# Minibinder variants against an Rpn family nuclease

The target was an Rpn family recombination-promoting nuclease/putative transposase from Poribacteria bacterium: MAQDYDNIGKKLWADHAEDLSRFVLDINDVEVLADLDTEQQIIERQTDITKRVRVNNQEAILHVELQLRDSTREPMWARNAQYQGYLVGKYQIPVYSNVIYFRPRAGRNDPGGYTYEWHGYEHTNRYKVMRLIEIDGQAILERQAPGLLPFTL

The starting design was a 63-residue minibinder: MTLSEIHKEFLELVEKSEDKDENAEEALELAIKAEKFAEEEEDPEIKRLAKVLSILFFAYPFI

Folding the sequences together gives this model.
């Protein structure tokens, strides 16, 4: 029943929010201070994750967008620039923005942002691109069979 | 079932069908398997990965 799934989902998110944050940020000293998912009117994604966090005694906004496939209406780098601009303007603290692609072939051509420098103007926007297929069986494999790693000593 | 096998099964599920409603029950089953793996895992890095995969697999039908 839909109510049972909703209750399970709320519990999993509550139980694992800090683990997700630490994983995405690749930093252990992270505390989730607030859930901001319901405060963004301009960001109306069902699965956008927006949290106020404290990282090494500094507050920041953690933003994670979950994508099934490549964006078809506009490029992710353009959509992300809108999201980060909004969050920077609203909260006036650093924003750590991330996109996680679920389908194995999605996200391969996402440049993770844009940069230009032209006629004395400069604009840079960056976000971390993560792909579920790349979320790492490599670390698991290293723990289970360390002699199989493809590297040069 | 290893975490690597759970991860691989989810990737195959997502690739096989674009219909999230069709896949939702299997995605939930894989999320539960990842959660059970996390409960038994002693390595904190692998445990965290399992918890992360659990929450991502659960979120999949709603993306």
């Amino acid at each position: 029943m839909a109510q049972d799934y909703d209750n399970i989902g709320k519990k999993l998110w509550a139980d694992h929010a800090e683990d997700l944050s630490r994983f995405v940020l690749d930093i252990n000293d992270v505390e989730v201070l607030a859930d901001l998912d319901t405060e963004q009117q301009i960001i109306e994604r069902q699965t956008d994750i927006t949290k106020r966090v404290r990282v090494n005694n500094q507050e920041a906004i953690l933003h994670v967008e979950l994508q099934l496939r490549d964006s078809t209406r506009e490029p992710m780098w353009a959509r992300n620039a809108q999201y980060q601009g909004y969050l920077v303007g609203k909260y006036q603290i650093p924003v750590y923005s991330n996109v996680i692609y679920f389908r194995p072939r999605a996200g391969r051509n996402d440049p993770g942002g844009y940069t230009y420098e032209w006629h004395g103007y400069e604009h840079t926007n960056r976000y971390k691109v993560m792909r579920l297929i790349e979320i790492d069986g490599q670390a698991i494999l290293e723990r289970q069979a360390p002699g199989l790693l493809p590297f040069t000593l | 079932m290893t975490l690597s096998e759970i991860h691989k099964e989810f990737l195959e599920l997502v690739e096989k069908s674009e219909d999230k409603d069709e896949n939702a029950e299997e995605a939930l089953e894989l999320a539960i398997k990842a959660e059970k793996f996390a409960e038994e895992e002693e390595d904190p890095e692998i445990k965290r990965l399992a918890k992360v995969l659990s929450i991502l697999f659960f979120a999949y039908p709603f993306i």

The site combined a helical stretch of the target (Y5 to F23), strand and loop residues around L68 and F102, and a helical region from L132 to Q144. The binder met it mainly with helices 1 and 3 and its C-terminal residue.

All structures and binding outcomes here were predicted by computer, and none was measured. Each variant was compared with its parent, the best design up to that point. Residues belong to the binder unless assigned to the target.

## R48K + Y60F

R48K + Y60F was predicted to impair binding. In helix 3, R48 had formed a salt bridge with target D19 and a hydrogen bond to target N28, while Y60 lay against target L68 and F102. Lysine keeps the charge with fewer hydrogen-bond donors, and phenylalanine lacks the hydroxyl. The variant could not be placed reliably, and either loss may have mattered.

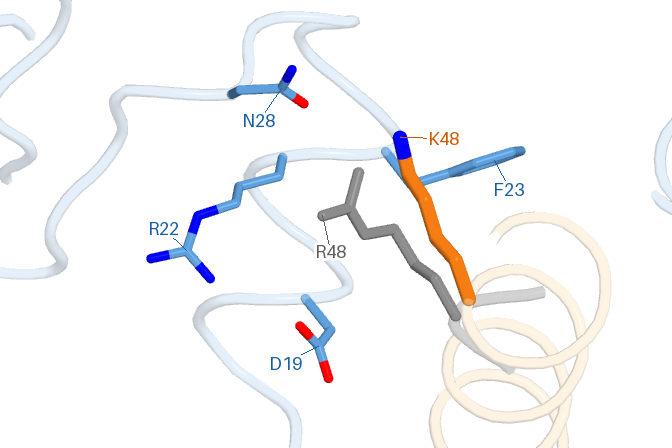
R48K near target D19, R22 and N28, with the old side chain gray, the new one orange and target residues blue. Here and below, any dashes link polar atoms that lie close in one sampled model; some don't hold up in repeat predictions, and the text doesn't count them.

## V14A + A59D

Predicted affinity fell sharply with V14A + A59D. V14, in helix 1, had rested on target R103, and A59, in helix 3, had grazed target W13, T47 and L66. No dependable binding mode emerged. Alanine offers less packing surface, and aspartate may have put a charge in largely nonpolar surroundings.

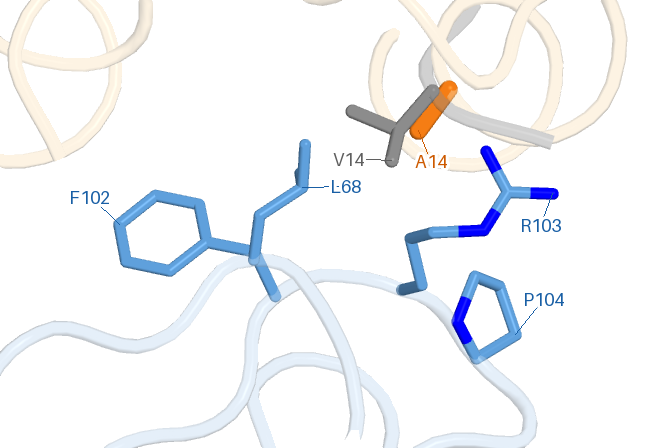
V14A overlaid on the parent's pose, with target F102, R103 and P104.

## S17D + V52I

S17D + V52I left predicted binding about the same. In the loop after helix 1, D17 formed salt bridges with target R69 and R103, but E18 and E15 lost theirs to the same arginines, so one charge pairing may simply have replaced another. In helix 3, I52 kept valine's contacts with target L20 and F23 and added target D19. The starting design remained the parent.

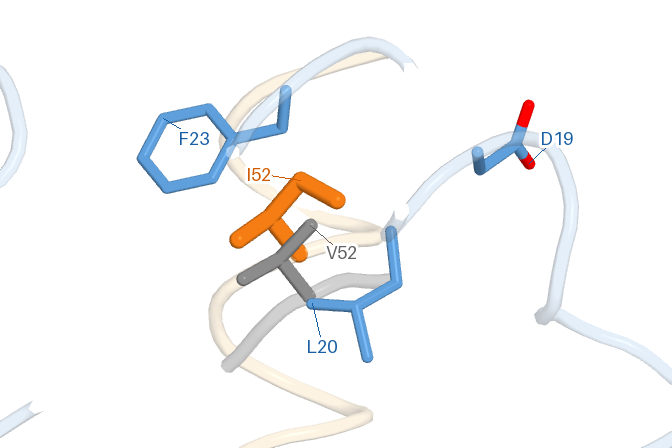
V52I beside target D19, L20 and F23.

## L56R

L56R was a far poorer predicted binder. L56, in helix 3, had packed against target F102, and the arginine variant gave no trustworthy pose. A long, charged side chain probably could not be accommodated in this hydrophobic part of the interface.

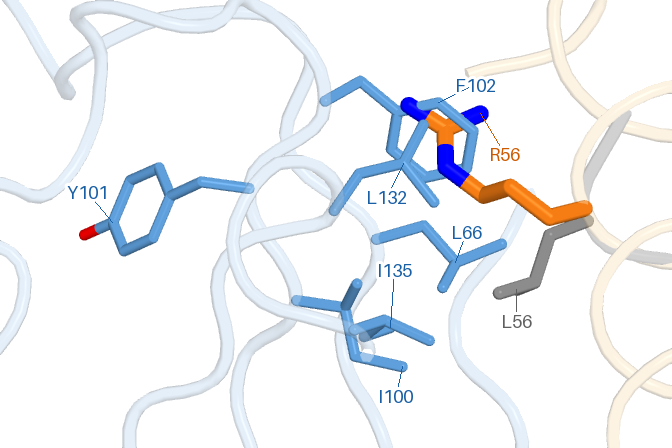
L56R overlaid on the parent's pose, among target L66, I100, F102 and L132.

## K51Y + F58W

K51Y + F58W was predicted to improve binding and became the parent. Both positions lie in helix 3. Y51 stayed against target H16 but gave up lysine's salt bridge with target D19. F58 had touched target Y5, I8, G9 and L12, whereas W58 lay on target G9 and W13 and hydrogen-bonded to the backbone of target Y5. Tryptophan's ring NH allows a bond that phenylalanine cannot make, a plausible benefit, though neither change was tested alone.

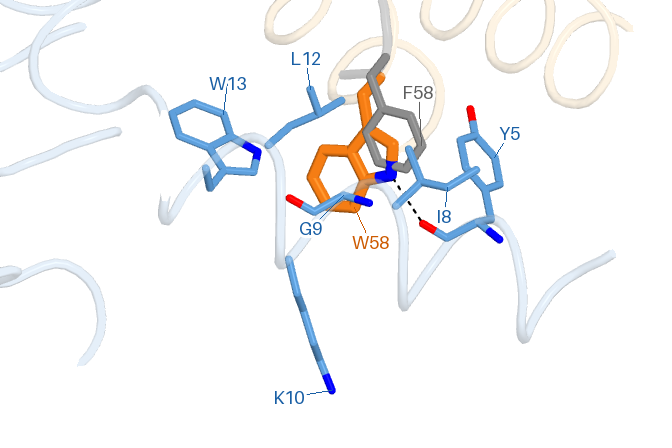
F58W with target Y5, G9, L12 and W13.

## I55M

Predicted affinity rose with I55M, which was carried forward. This helix 3 residue kept its contacts with target L12, W13 and H16, reached target L20 as well, and gained a hydrogen bond from its backbone to target W13. Methionine is longer and more flexible than isoleucine, and probably fitted more deeply between these residues.

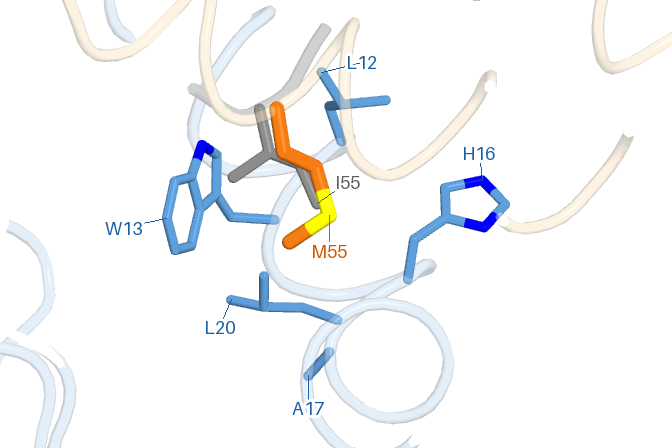
I55M among target L12, W13, H16 and L20.

## V52I

On its own, V52I was predicted to be very harmful. I52 still touched target L20 and F23 but no longer target D19, and R48, one turn away, lost its contacts with target R22 and N28. The extra methyl group may have disturbed the seating of helix 3. The same change had been tolerated alongside S17D on the starting design, so its effect appeared to depend on context.

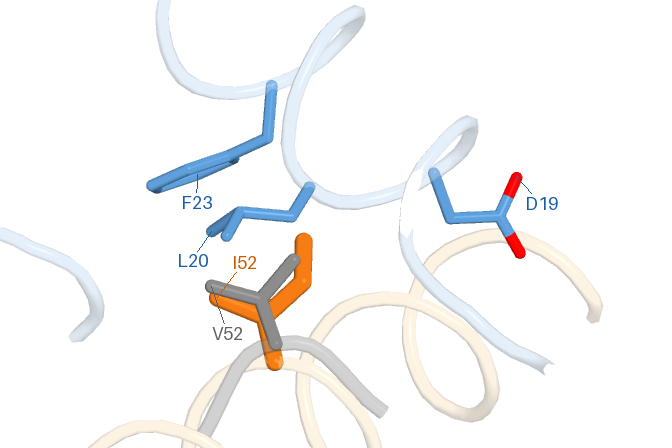
V52I with target D19, L20 and F23.

## L28F + L53R

L28F + L53R made a much poorer predicted binder. In helix 2, phenylalanine touched target Y5 as leucine had. In helix 3, position 53 traded packing on target I135 for a salt bridge with target D136, and E15 gained another with target R105. The new charge pairs may not have repaid the lost hydrophobic contact, or F28 may have been too bulky.

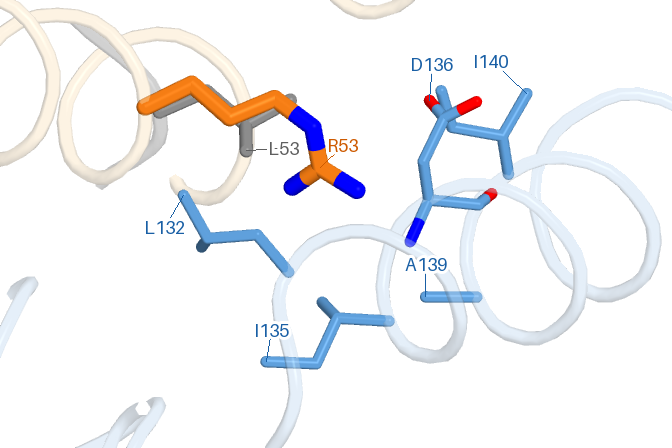
L53R near target I135, D136 and I140.

## S17D + Y51L

Predicted affinity fell with S17D + Y51L. This time D17 only brushed target R69 and R103, without forming salt bridges. L51 still met target H16, but V52 lost contact with target D19, and E35 with target L12. A flat ring may suit the histidine better than leucine does, although D17 could also have contributed.

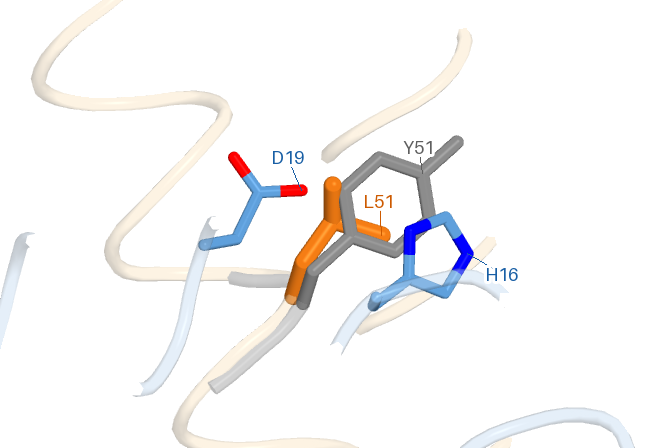
Y51L beside target H16 and D19.

## L28I + I63S

L28I + I63S was predicted to impair binding severely. Position 28 kept its contact with target Y5. The C-terminal I63 had nestled among target L66, Q67, L68 and F102, of which serine reached only the last. V14 and L56 also lost packing contacts. A small polar residue probably left this hydrophobic patch underfilled, though L28I may have shared the cost.

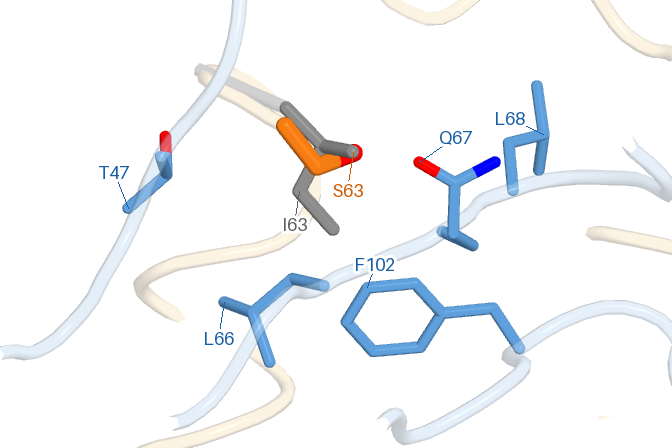
I63S with target L66, Q67, L68 and F102.

## E15I + M55D

With E15I + M55D, predicted affinity dropped steeply. E15, in helix 1, had lain against target P104, and M55 had sat among target L12, W13, H16 and L20. The variant's position on the target was uncertain. A short, charged aspartate in methionine's largely nonpolar niche seemed the likelier cause, but it was not tested separately.

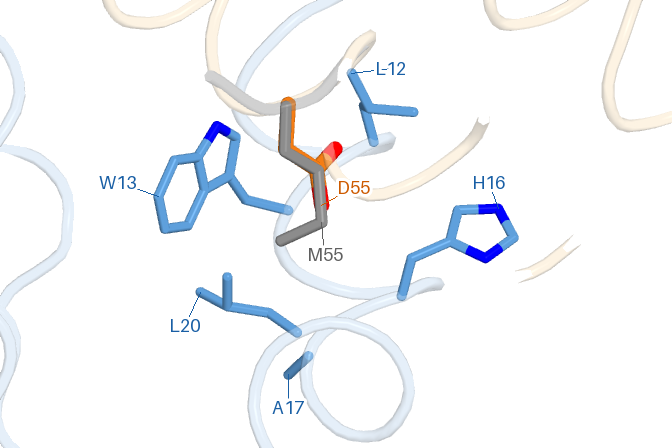
M55D overlaid on the parent's pose, with target L12, W13, H16 and L20.

## L11I + R48E

L11I + R48E was predicted to be highly damaging, and no reliable complex was obtained. L11, in helix 1, had packed against target P104, L132 and I133, where a β-branched residue might fit differently. R48E removed a like charge near target R22, but would also have turned the attraction to target D19 into repulsion.

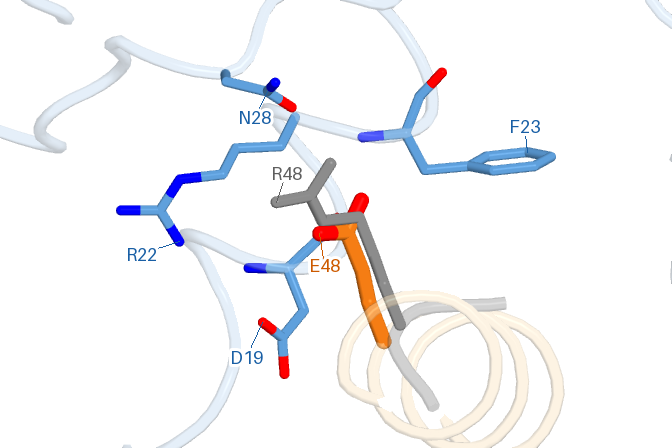
R48E near target D19, R22 and N28.

## H7I + I63N

H7I + I63N was a far weaker predicted binder. H7, in helix 1, had hydrogen-bonded to the backbone of target L132, which an isoleucine side chain cannot do. Asparagine placed a polar amide where I63 had met target L66, L68 and F102. Both explanations were plausible, and the pose was too uncertain to judge between them.

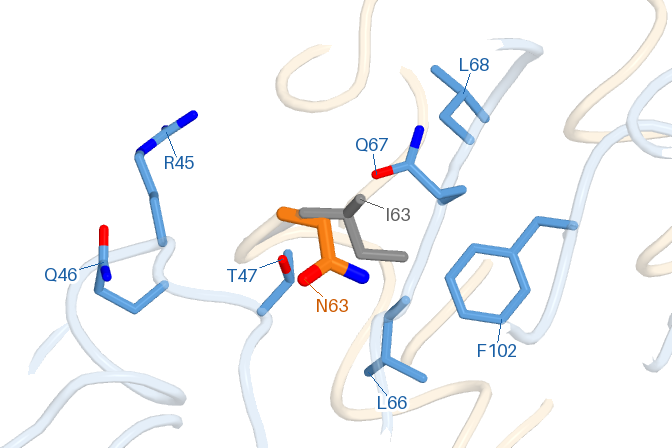
I63N with target T47, L66, L68 and F102.

## S4D + E15L

Predicted affinity fell a long way with S4D + E15L. S4, early in helix 1, had made no consistent contact, whereas D4 sat close to target D136 and probably repelled it. L15 kept the contact with target P104 but removed a negative charge near target R103 and R105. Either electrostatic change could have been costly.

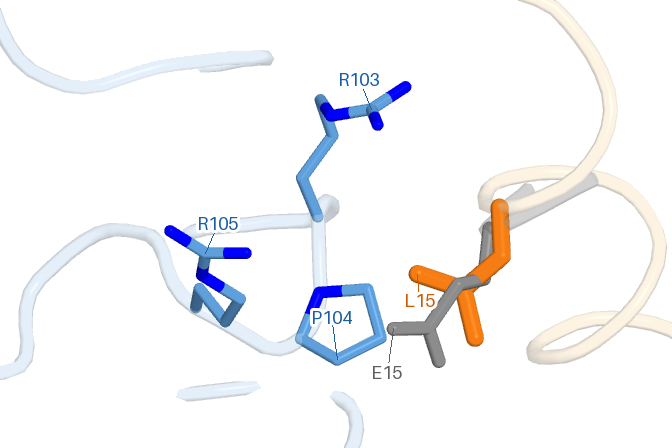
E15L beside target R103, P104 and R105.

## E15I + I63W

E15I + I63W was predicted to weaken binding greatly, and the variant had no well-defined pose. Tryptophan may have been too large for the space I63 filled between target L66, L68 and F102. Position 15 again lost its acid beside the target's arginine-bearing loop, so size alone could not be blamed.

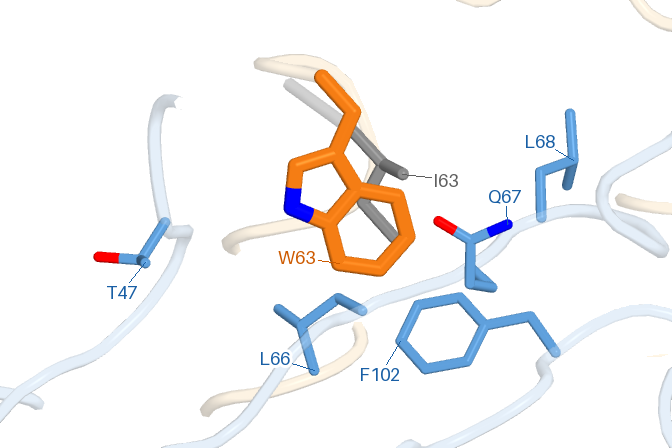
I63W among target L66, Q67, L68 and F102.

## M55E

M55E alone sharply lowered predicted affinity, leaving no credible pose. Glutamate is close to methionine in length, so the likely problem was burying a carboxylate against target L12, W13 and L20. This supported the earlier suspicion about M55D.

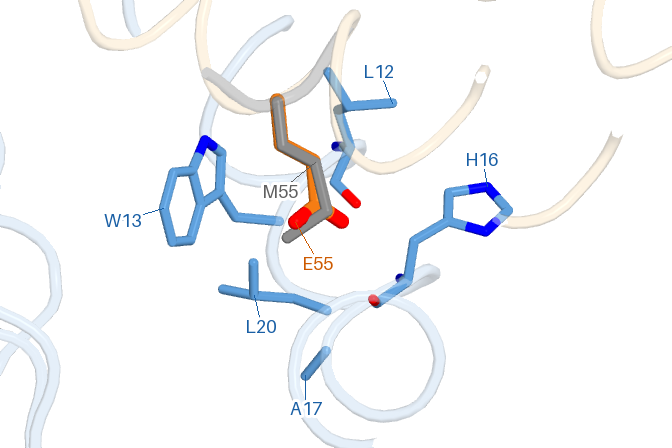
M55E overlaid on the parent's pose, with target L12, W13, H16 and L20.

## S54A + I63L

S54A + I63L was a better predicted binder, and both changes were kept. In helix 3, S54 had scarcely reached target L12, while A54 packed against it, and alanine also favors helix formation. L63 retained target L66, L68 and F102 and exchanged target Q67 for target T47. Elsewhere, E18 gained a salt bridge with target R103, and K20 lost contact with target L68. Better nonpolar fit at either position may explain the gain.

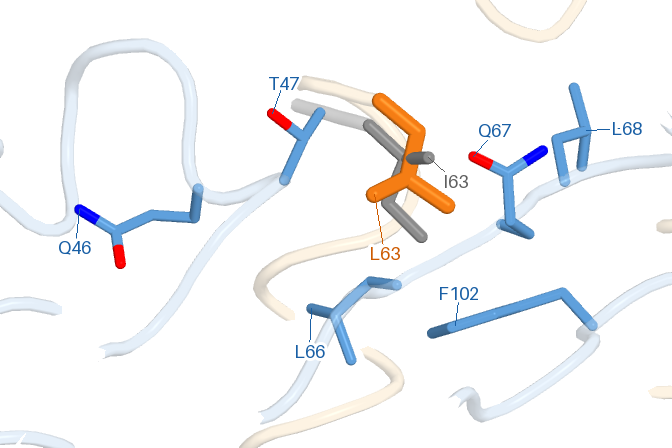
I63L with target T47, L66, L68 and F102.

## The best design

The best design carried K51Y + S54A + I55M + F58W + I63L: MTLSEIHKEFLELVEKSEDKDENAEEALELAIKAEKFAEEEEDPEIKRLAYVLAMLFWAYPFL

It was a far better predicted binder than the start, with a confidently modelled interface.

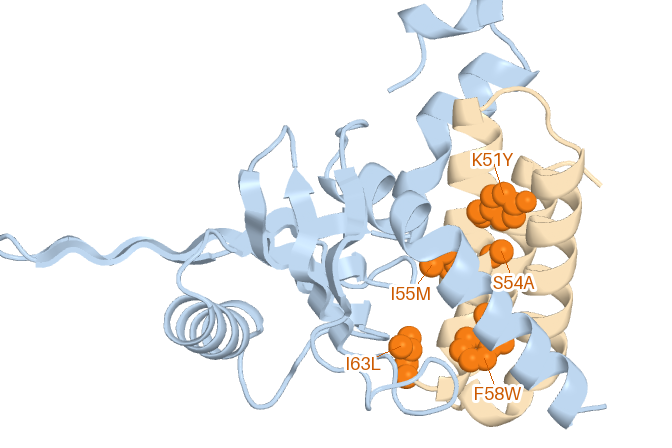
The final complex, with the target pale blue, the binder pale orange and side chains that differ from the start as orange spheres.

## What the target wants from a binder

The predictions favor a mostly nonpolar face on helix 3. The clearest single-change evidence supports methionine at 55 against target L12, W13, H16 and L20, leucine over arginine at 56 against target F102, and, in the later context, valine over isoleucine at 52.

Paired changes suggest aromatic residues at 51 and 58, alanine at 54, and a medium-sized aliphatic residue at 63 for the patch around target L66, L68 and F102. F10, L11, L49 and Y60 supplied further packing. Around this core, the modelled interface relied on H7 bonding to the backbone of target L132, E18 pairing with target R69 and R103, and R48 pairing with target D19.

The predictions argue against acids at 55 and arginine at 56. Less certainly, they disfavor polar or very bulky residues at 63, an acid near target D136, replacing E15 or R48, and giving up hydrophobic packing for a salt bridge.